Researcher: The target is a bacterial thioredoxin family protein: MTSSQFVRAVVKDADFHEGVLKAPVPVLVVFRASWNGPCKQLAPVVEKIAEDFRTEVRVVSVDIDDCPETSHRYGVRSVPMAVAFEQGQKTGSHTGLTNRETLLRLMGLG

The starting binder is a nanobody, numbered sequentially along its chain: DVQLVESGGGLVQPGGSLRLSCAASGDTSNIEKMGWYRQAPGKQRELVATITSDGSTRYADSVKGRFTISRDNAKNTVYLQMNSLRPEDTAVYYCNAVVRQGPFRAKLYWGQGTLVTVSS

Predicted starting complex, target first:
């Protein structure tokens, strides 16, 4: 995750507004933890989506240990959790390890 | 489910010490991380210290050298030893646990918090 060319890491709560809420395209936000197995398993799926749709969407990772306020604000009760944003507004979410098709549906990219 | 009970908060003078405890009960066999977070009046919640199941620790820069997190695996209890306390450490301290629930996710649990007041 830290070496990704296509996934933008939000490394502190203050960066979330600029990285996600002000983004000019739809955003897929993945709440995660570096020590969590399911999060590690989801990472390559998210990376591939970020690469394939790099001109249509922004893909952002948020570590729950780095960003506890943002995680609390958006009701993150488990990891991994994917949340879709468009024009600064949450449009949907998915809880748990999942596949490419589910994430694309969440983003309207079917 | 997992329940978290914090204890050890209170009023202490600057330069003093406190030891917080957080006991986890319930379905505790798959705890991946426990930790302490705090929220001061008018401030956002912030990480203080965490300890993963393999014993790795992480500290906020503001508490390094003064606070120590430790874990008693037999009791599923995490401790925060807070030394050289400052008025800036005044906050509600929350215990957190993250528990693996099958192959697809880990769930976050929070305690109710314990108040630490550092004042002369």
């Amino acid at each position: 995750m830290t070496s990704s060319q296509f996934v933008r890491a939000v490394v502190k709560d203050a960066d979330f507004h600029e990285g996600v809420l002000k983004a000019p395209v739809p955003v897929l936000v993945v709440f995660r933890a570096s020590w969590n197995g399911p999060c590690k398993q989801l990472a390559p799926v998210v990376e591939k989506i970020a690469e394939d749709f790099r001109t249509e969407v922004r893909v952002v990772s948020v570590d729950i240990d780095d960003c506890p306020e943002t995680s609390h604000r958006y009701g993150v009760r488990s990891v991994p959790m994917a949340v879709a944003f468009e024009q600064g507004q949450k449009t949907g979410s998915h809880t748990g390890l999942t596949n490419r098709e589910t994430l694309l549906r969440l983003m309207g990219l079917g | 489910d997992v329940q978290l009970v914090e204890s050890g908060g209170g009023l202490v003078q600057p330069g003093g010490s406190l030891r917080l405890s957080c006991a986890a009960s319930g379905d505790t066999s798959n705890i991946e991380k426990m930790g302490w977070y705090r929220q001061a009046p008018g401030k956002q919640r912030e990480l203080v210290a965490t300890i993963t199941s393999d014993g790795s620790t992480r500290y906020a820069d503001s508490v390094k050298g003064r606070f120590t997190i430790s874990r008693d695996n037999a009791k599923n209890t995490v401790y925060l030893q807070m030394n050289s306390l400052r008025p800036e450490d005044t906050a509600v301290y929350y215990c957190n646990a993250v528990v693996r629930q099958g192959p697809f996710r880990a769930k976050l649990y929070w305690g109710q918090g314990t108040l630490v007041t550092v004042s002369s």

Modeller: All structures and outcomes here are predictions, with no affinity measurements behind them.

Researcher: The first mutant changes F to P at position 104 and A to T at position 106, in CDR3. F104 rests against target L97, and the two positions hydrogen-bond backbone to backbone with target L97 and V79, respectively. Would you expect this to destabilise the complex?

Modeller: Yes, it is likely much less stable, and no reliable pose emerges. Proline lacks a backbone NH and threonine adds bulk, so either could disturb the pairing. The starting design remains our template.

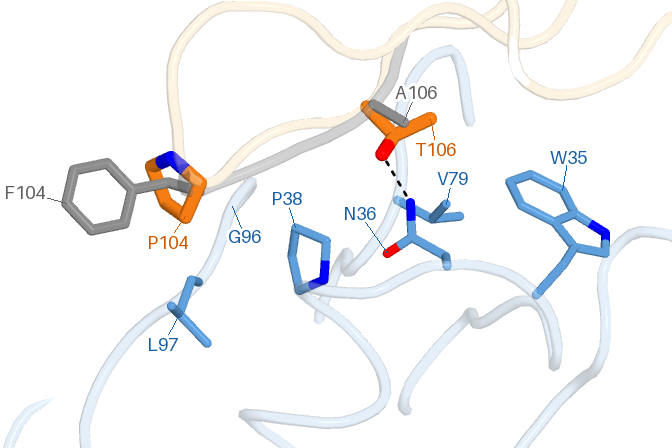
F to P at position 104 and A to T at position 106 near target V79 and L97, with old side chains gray, new ones orange and target residues blue. Dashes in these pictures mark polar contacts in a single prediction; a bond that most other predictions lack is treated as absent in the text.

Researcher: Does A to V at position 106 alone, at that backbone bond to target V79, improve binding?

Modeller: No, predicted binding is far worse, with no dependable placement. A branched side chain probably crowds a spot where the backbones must approach closely.

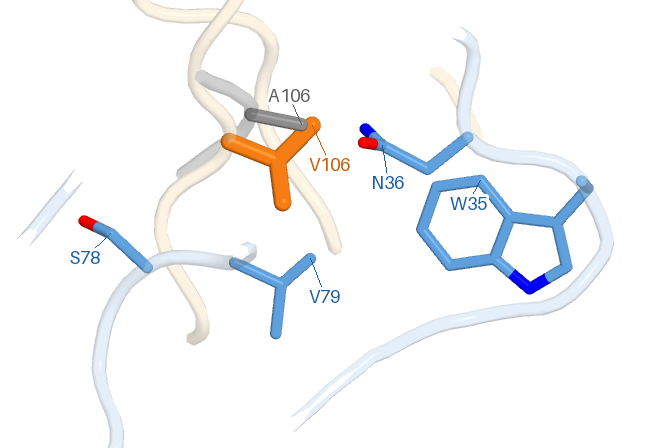
A to V at position 106, with target W35, N36, S78 and V79.

Researcher: What's the likely effect of K to R at position 33, in CDR1? The lysine lies against target W35 and forms a salt bridge with target D65.

Modeller: Likely a loss in binding. Arginine keeps both interactions, so the contacts don't explain it.

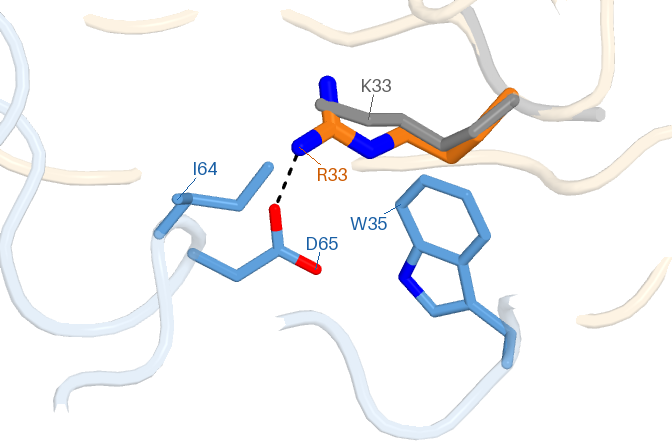
K to R at position 33, with target W35, I64 and D65.

Researcher: Do K to S at position 33 and F to I at position 104 cost us anything? The old residues meet target W35 and D65, and target L97, respectively.

Modeller: Yes, predicted binding falls. I104 preserves the L97 contacts and S33 still touches W35, but the salt bridge goes, as does binder L47's contact with D65. The missing charge is a plausible cause, though the mutations aren't separated.

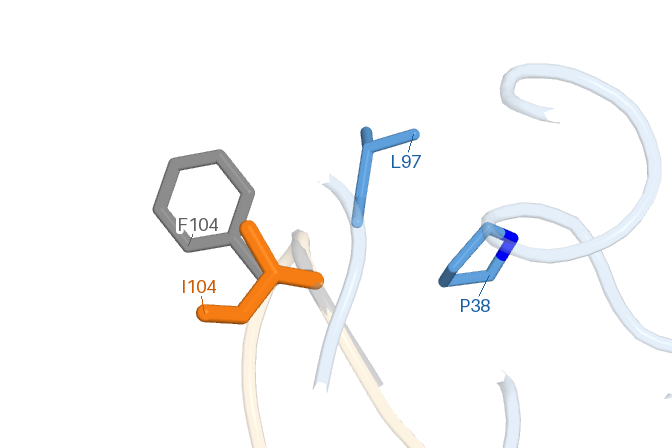
F to I at position 104, with target P38 and L97.

Researcher: What do you expect from V to I at position 98 with L to I at position 108, both in CDR3? V98 touches target W35. L108 nestles against target I64, R77, S78 and V79, and bonds to R77's backbone.

Modeller: I expect greatly diminished binding. I98 still meets W35, while I108 keeps the backbone bond and trades V79 for V76. Binder T52 loses W35 and binder R58 stops leaning on D65, perhaps because added bulk shifts the fit.

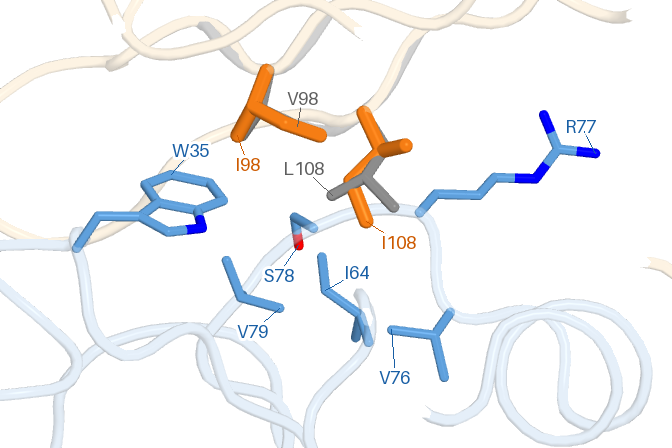
V to I at position 98 and L to I at position 108, with target W35, I64 and V76 to V79.

Researcher: Would E to V at position 32 with K to R at position 107 destabilise the complex? E32, in CDR1, contacts target W35 and hydrogen-bonds to target N36. K107, in CDR3, only grazes target R77 and S78.

Modeller: Yes, likely severely, and no convincing pose is found. Valine's side chain cannot hydrogen-bond to N36, which may matter, but neither mutation can be singled out.

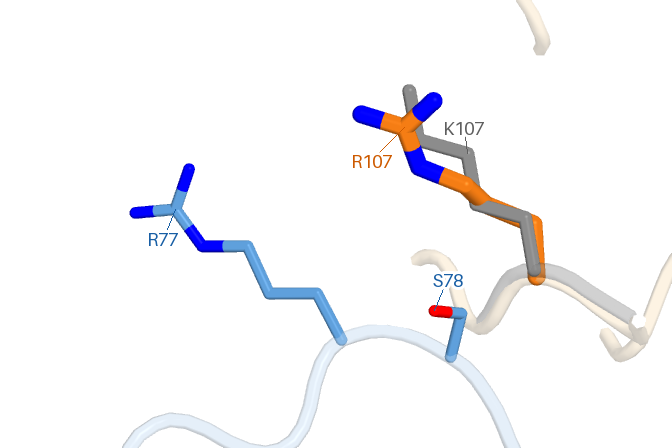
K to R at position 107, with target R77 and S78.

Researcher: Does L to E at position 108 help? The leucine sits against target I64 and R77 to V79.

Modeller: No, predicted binding drops sharply and the placement becomes uncertain. Despite the nearby R77, this patch probably needs a nonpolar group, since burying a charge is costly.

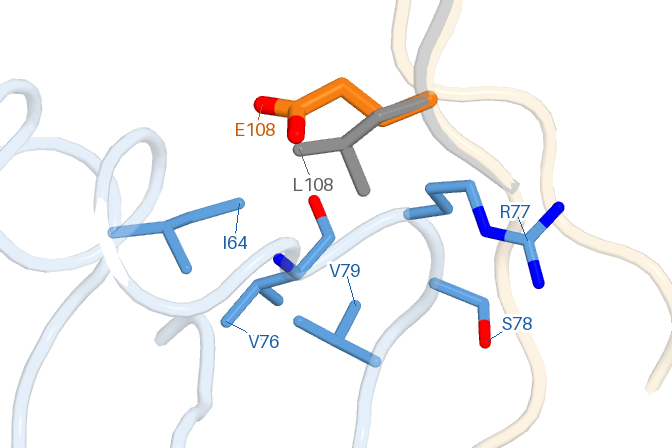
L to E at position 108, overlaid on the template's pose, with target I64 and V76 to V79.

Researcher: What's the likely effect of P to L at position 103 with A to L at position 106? P103, in CDR3, brushes target P38, Q41 and L97, while A106 pairs with target V79.

Modeller: Likely a large loss, without a credible pose. That fits crowding at 106, although replacing the proline could contribute.

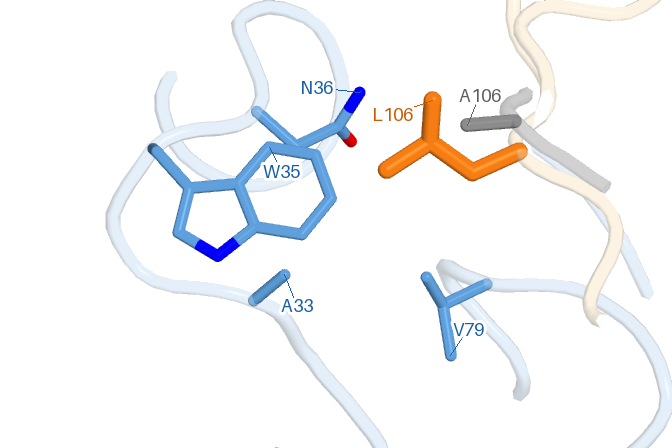
A to L at position 106, with target A33, W35, N36 and V79.

Researcher: Do E to Y at position 32 and L to R at position 108 cost us anything? E32 engages target W35 and N36, and L108 covers the patch around target I64.

Modeller: Yes, predicted binding suffers badly, and the binder finds no settled position. Arginine would bring a charge to that greasy patch, and tyrosine may fit poorly beside N36.

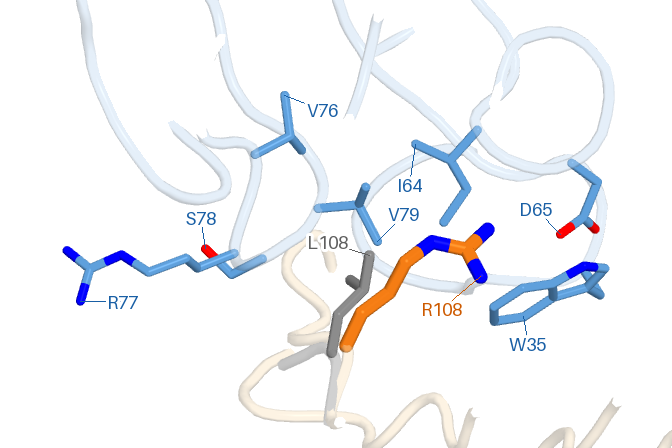
L to R at position 108, overlaid on the template's pose, with target W35, I64, D65 and V76 to V79.

Researcher: What do you expect from R to Y at position 105 with L to D at position 108? R105, in CDR3, skims target P38, S78 to P80, T95 and G96, while L108 lies against target I64 and R77 to V79.

Modeller: Binding is expected to diminish greatly, with no trustworthy pose. The tyrosine's share is unknown, but aspartate fits the pattern of charge being unwelcome at 108.

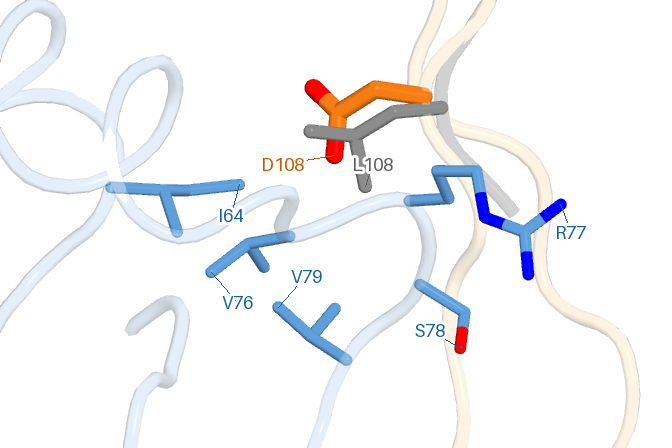
L to D at position 108, overlaid on the template's pose, with target I64 and V76 to V79.

Researcher: Would K to E at position 107, which lightly touches target R77 and S78, destabilise the complex?

Modeller: No, it is likely stabilised, and this mutant becomes the template. Contact stays light, so the benefit may be electrostatic: a negative charge replaces a positive one near R77.

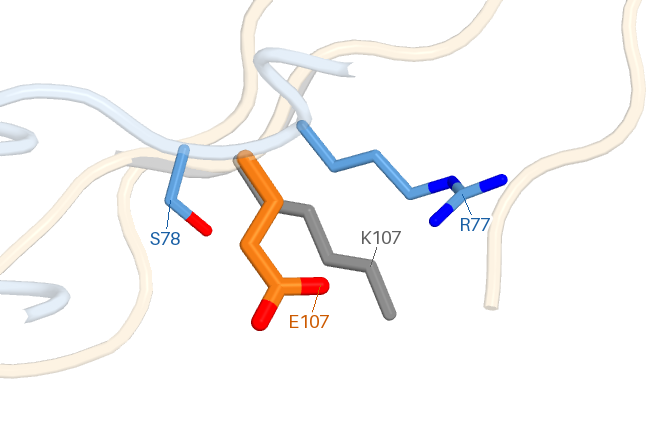
K to E at position 107, with target R77 and S78.

Researcher: Do T to L at position 52 and G to N at position 102 improve binding? T52, in CDR2, touches target W35, while G102, in CDR3, has no lasting contact.

Modeller: Yes, predicted binding rises, and both join the template. L52 meets W35, N102 stays free of steady contact, and binder R105 now settles against target S78 and G96. Leucine may cover the tryptophan better, or asparagine may reshape the loop.

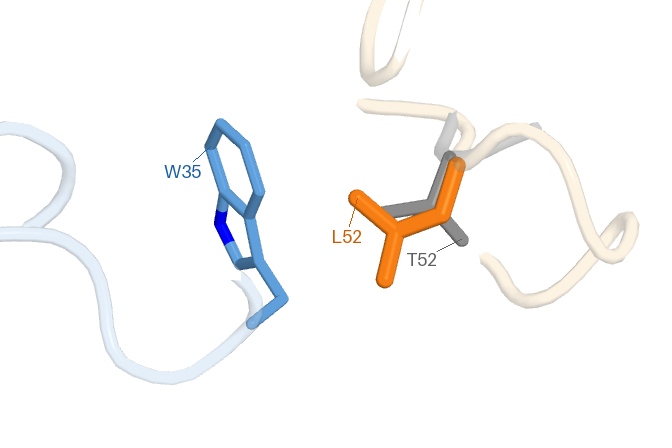
T to L at position 52, with target W35.

Researcher: What's the likely effect of A to S at position 106 with L to I at position 108? The old residues pair with the backbones of target V79 and R77, and L108 also covers the I64 patch.

Modeller: Likely a gain, and both carry forward. The backbone bonds persist, S106 adds a hydrogen bond to target N36, and I108 again trades V79 for V76. Binder E107 now hydrogen-bonds to target S78, though R105 loses its newly gained contacts. Serine seems small enough to fit while offering a hydroxyl, but the credit can't be divided. I108 being accommodated here casts suspicion on I98 in the earlier pair.

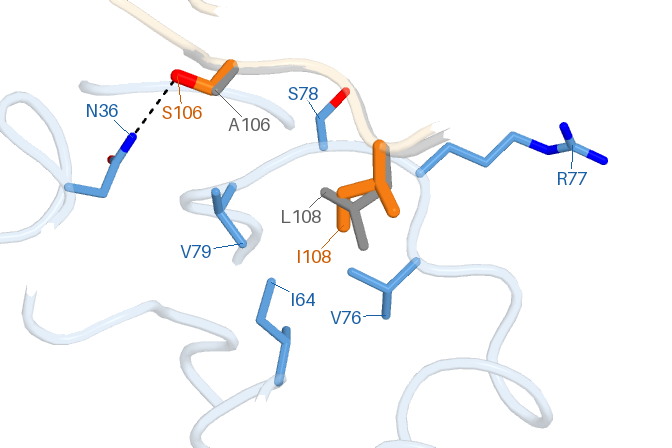
A to S at position 106 and L to I at position 108, with target N36, I64 and V76 to V79.

Researcher: Do K to F at position 33 and L to G at position 52 cost us anything? Both old residues touch target W35, and K33 bridges to target D65.

Modeller: Yes, the predicted loss is large. F33 retains W35 but cannot form the salt bridge, and G52 loses contact. In the binder's framework, R45 loses its backbone hydrogen bond to target E69 and L47 leaves D65. Losing charge and packing together probably loosens this face.

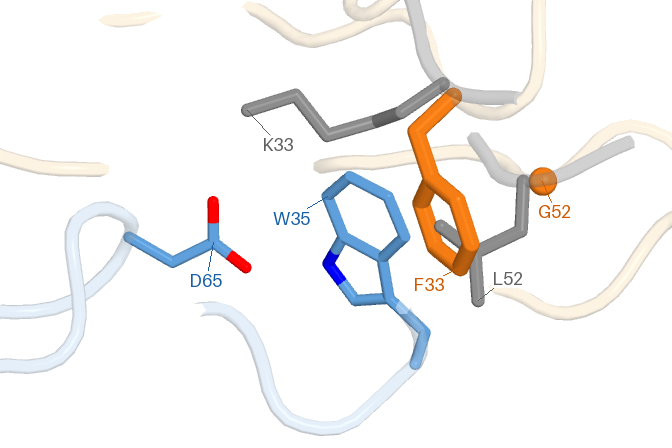
K to F at position 33 and L to G at position 52, with target W35 and D65.

Researcher: What do you expect from P to N at position 103, which just brushes target P38, Q41 and L97?

Modeller: I expect essentially no effect, so the template stays. Asparagine makes the same faint contacts, suggesting a peripheral position.

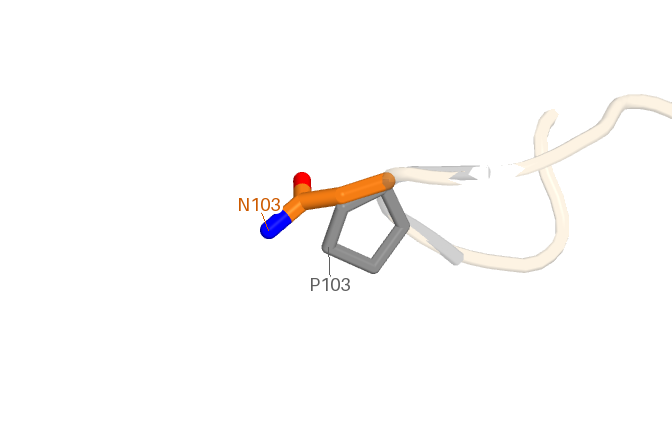
P to N at position 103, with no target residue close enough to be drawn.

Researcher: Would E to S at position 32 with L to F at position 52 destabilise the complex? Both old residues flank target W35, and E32 hydrogen-bonds to target N36.

Modeller: Yes, it is likely strongly destabilised. Both replacements touch W35, but position 32 no longer bonds to N36. Binder R45, L47 and E107 also lose their links to target E69, D65 and S78, respectively. Serine may be too short, or phenylalanine too bulky.

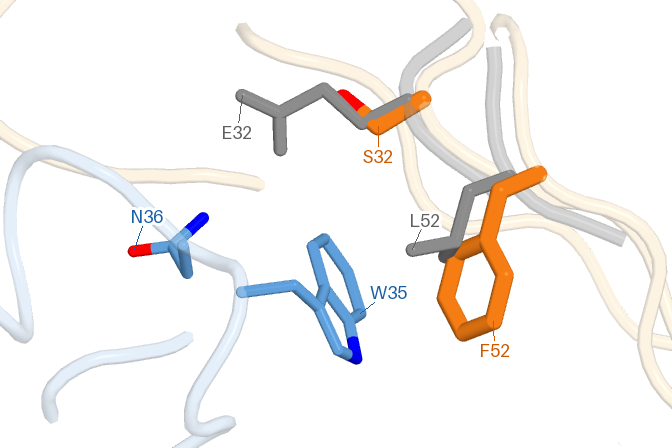
E to S at position 32 and L to F at position 52, with target W35 and N36.

Researcher: Which design is best overall?

Modeller: The template carrying L52, N102, S106, E107 and I108, which has a confidently modelled interface and is predicted to bind far better than the start: DVQLVESGGGLVQPGGSLRLSCAASGDTSNIEKMGWYRQAPGKQRELVATILSDGSTRYADSVKGRFTISRDNAKNTVYLQMNSLRPEDTAVYYCNAVVRQNPFRSEIYWGQGTLVTVSS

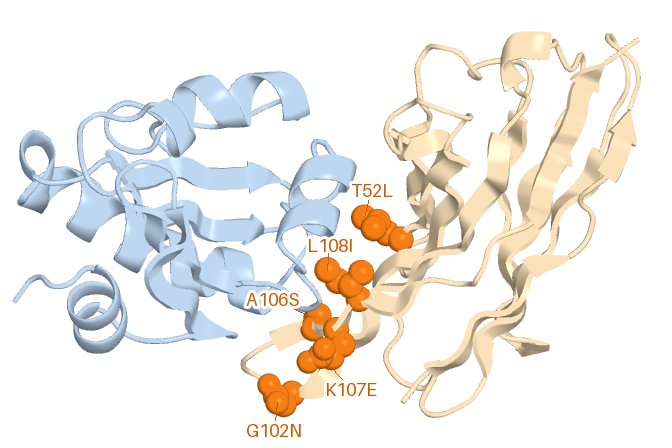
The final complex, with the target pale blue, the binder pale orange and side chains that differ from the start as orange spheres.

Researcher: What does this target want from a binder?

Modeller: The predictions favor surrounding target W35 with binder E32, K33, L52 and V98, with E32 bonding to target N36 and K33 bridging to target D65. Binder Y37, Q44, R45, L47 and R58 hold the target's D65 to E69 stretch, although none is mutated here.

In CDR3, they favor backbone pairing from positions 104, 106 and 108 to target L97, V79 and R77. That goes with a hydrophobic residue at 104, a small one such as serine at 106, glutamate at 107, and leucine or isoleucine at 108. Position 103 appears more forgiving.

They argue against branched or large side chains at 106, charge at 108 and replacing K33, even with arginine. Replacing E32, or introducing P104, I98, G52 or F52, also looks risky, though that evidence comes only from paired mutations.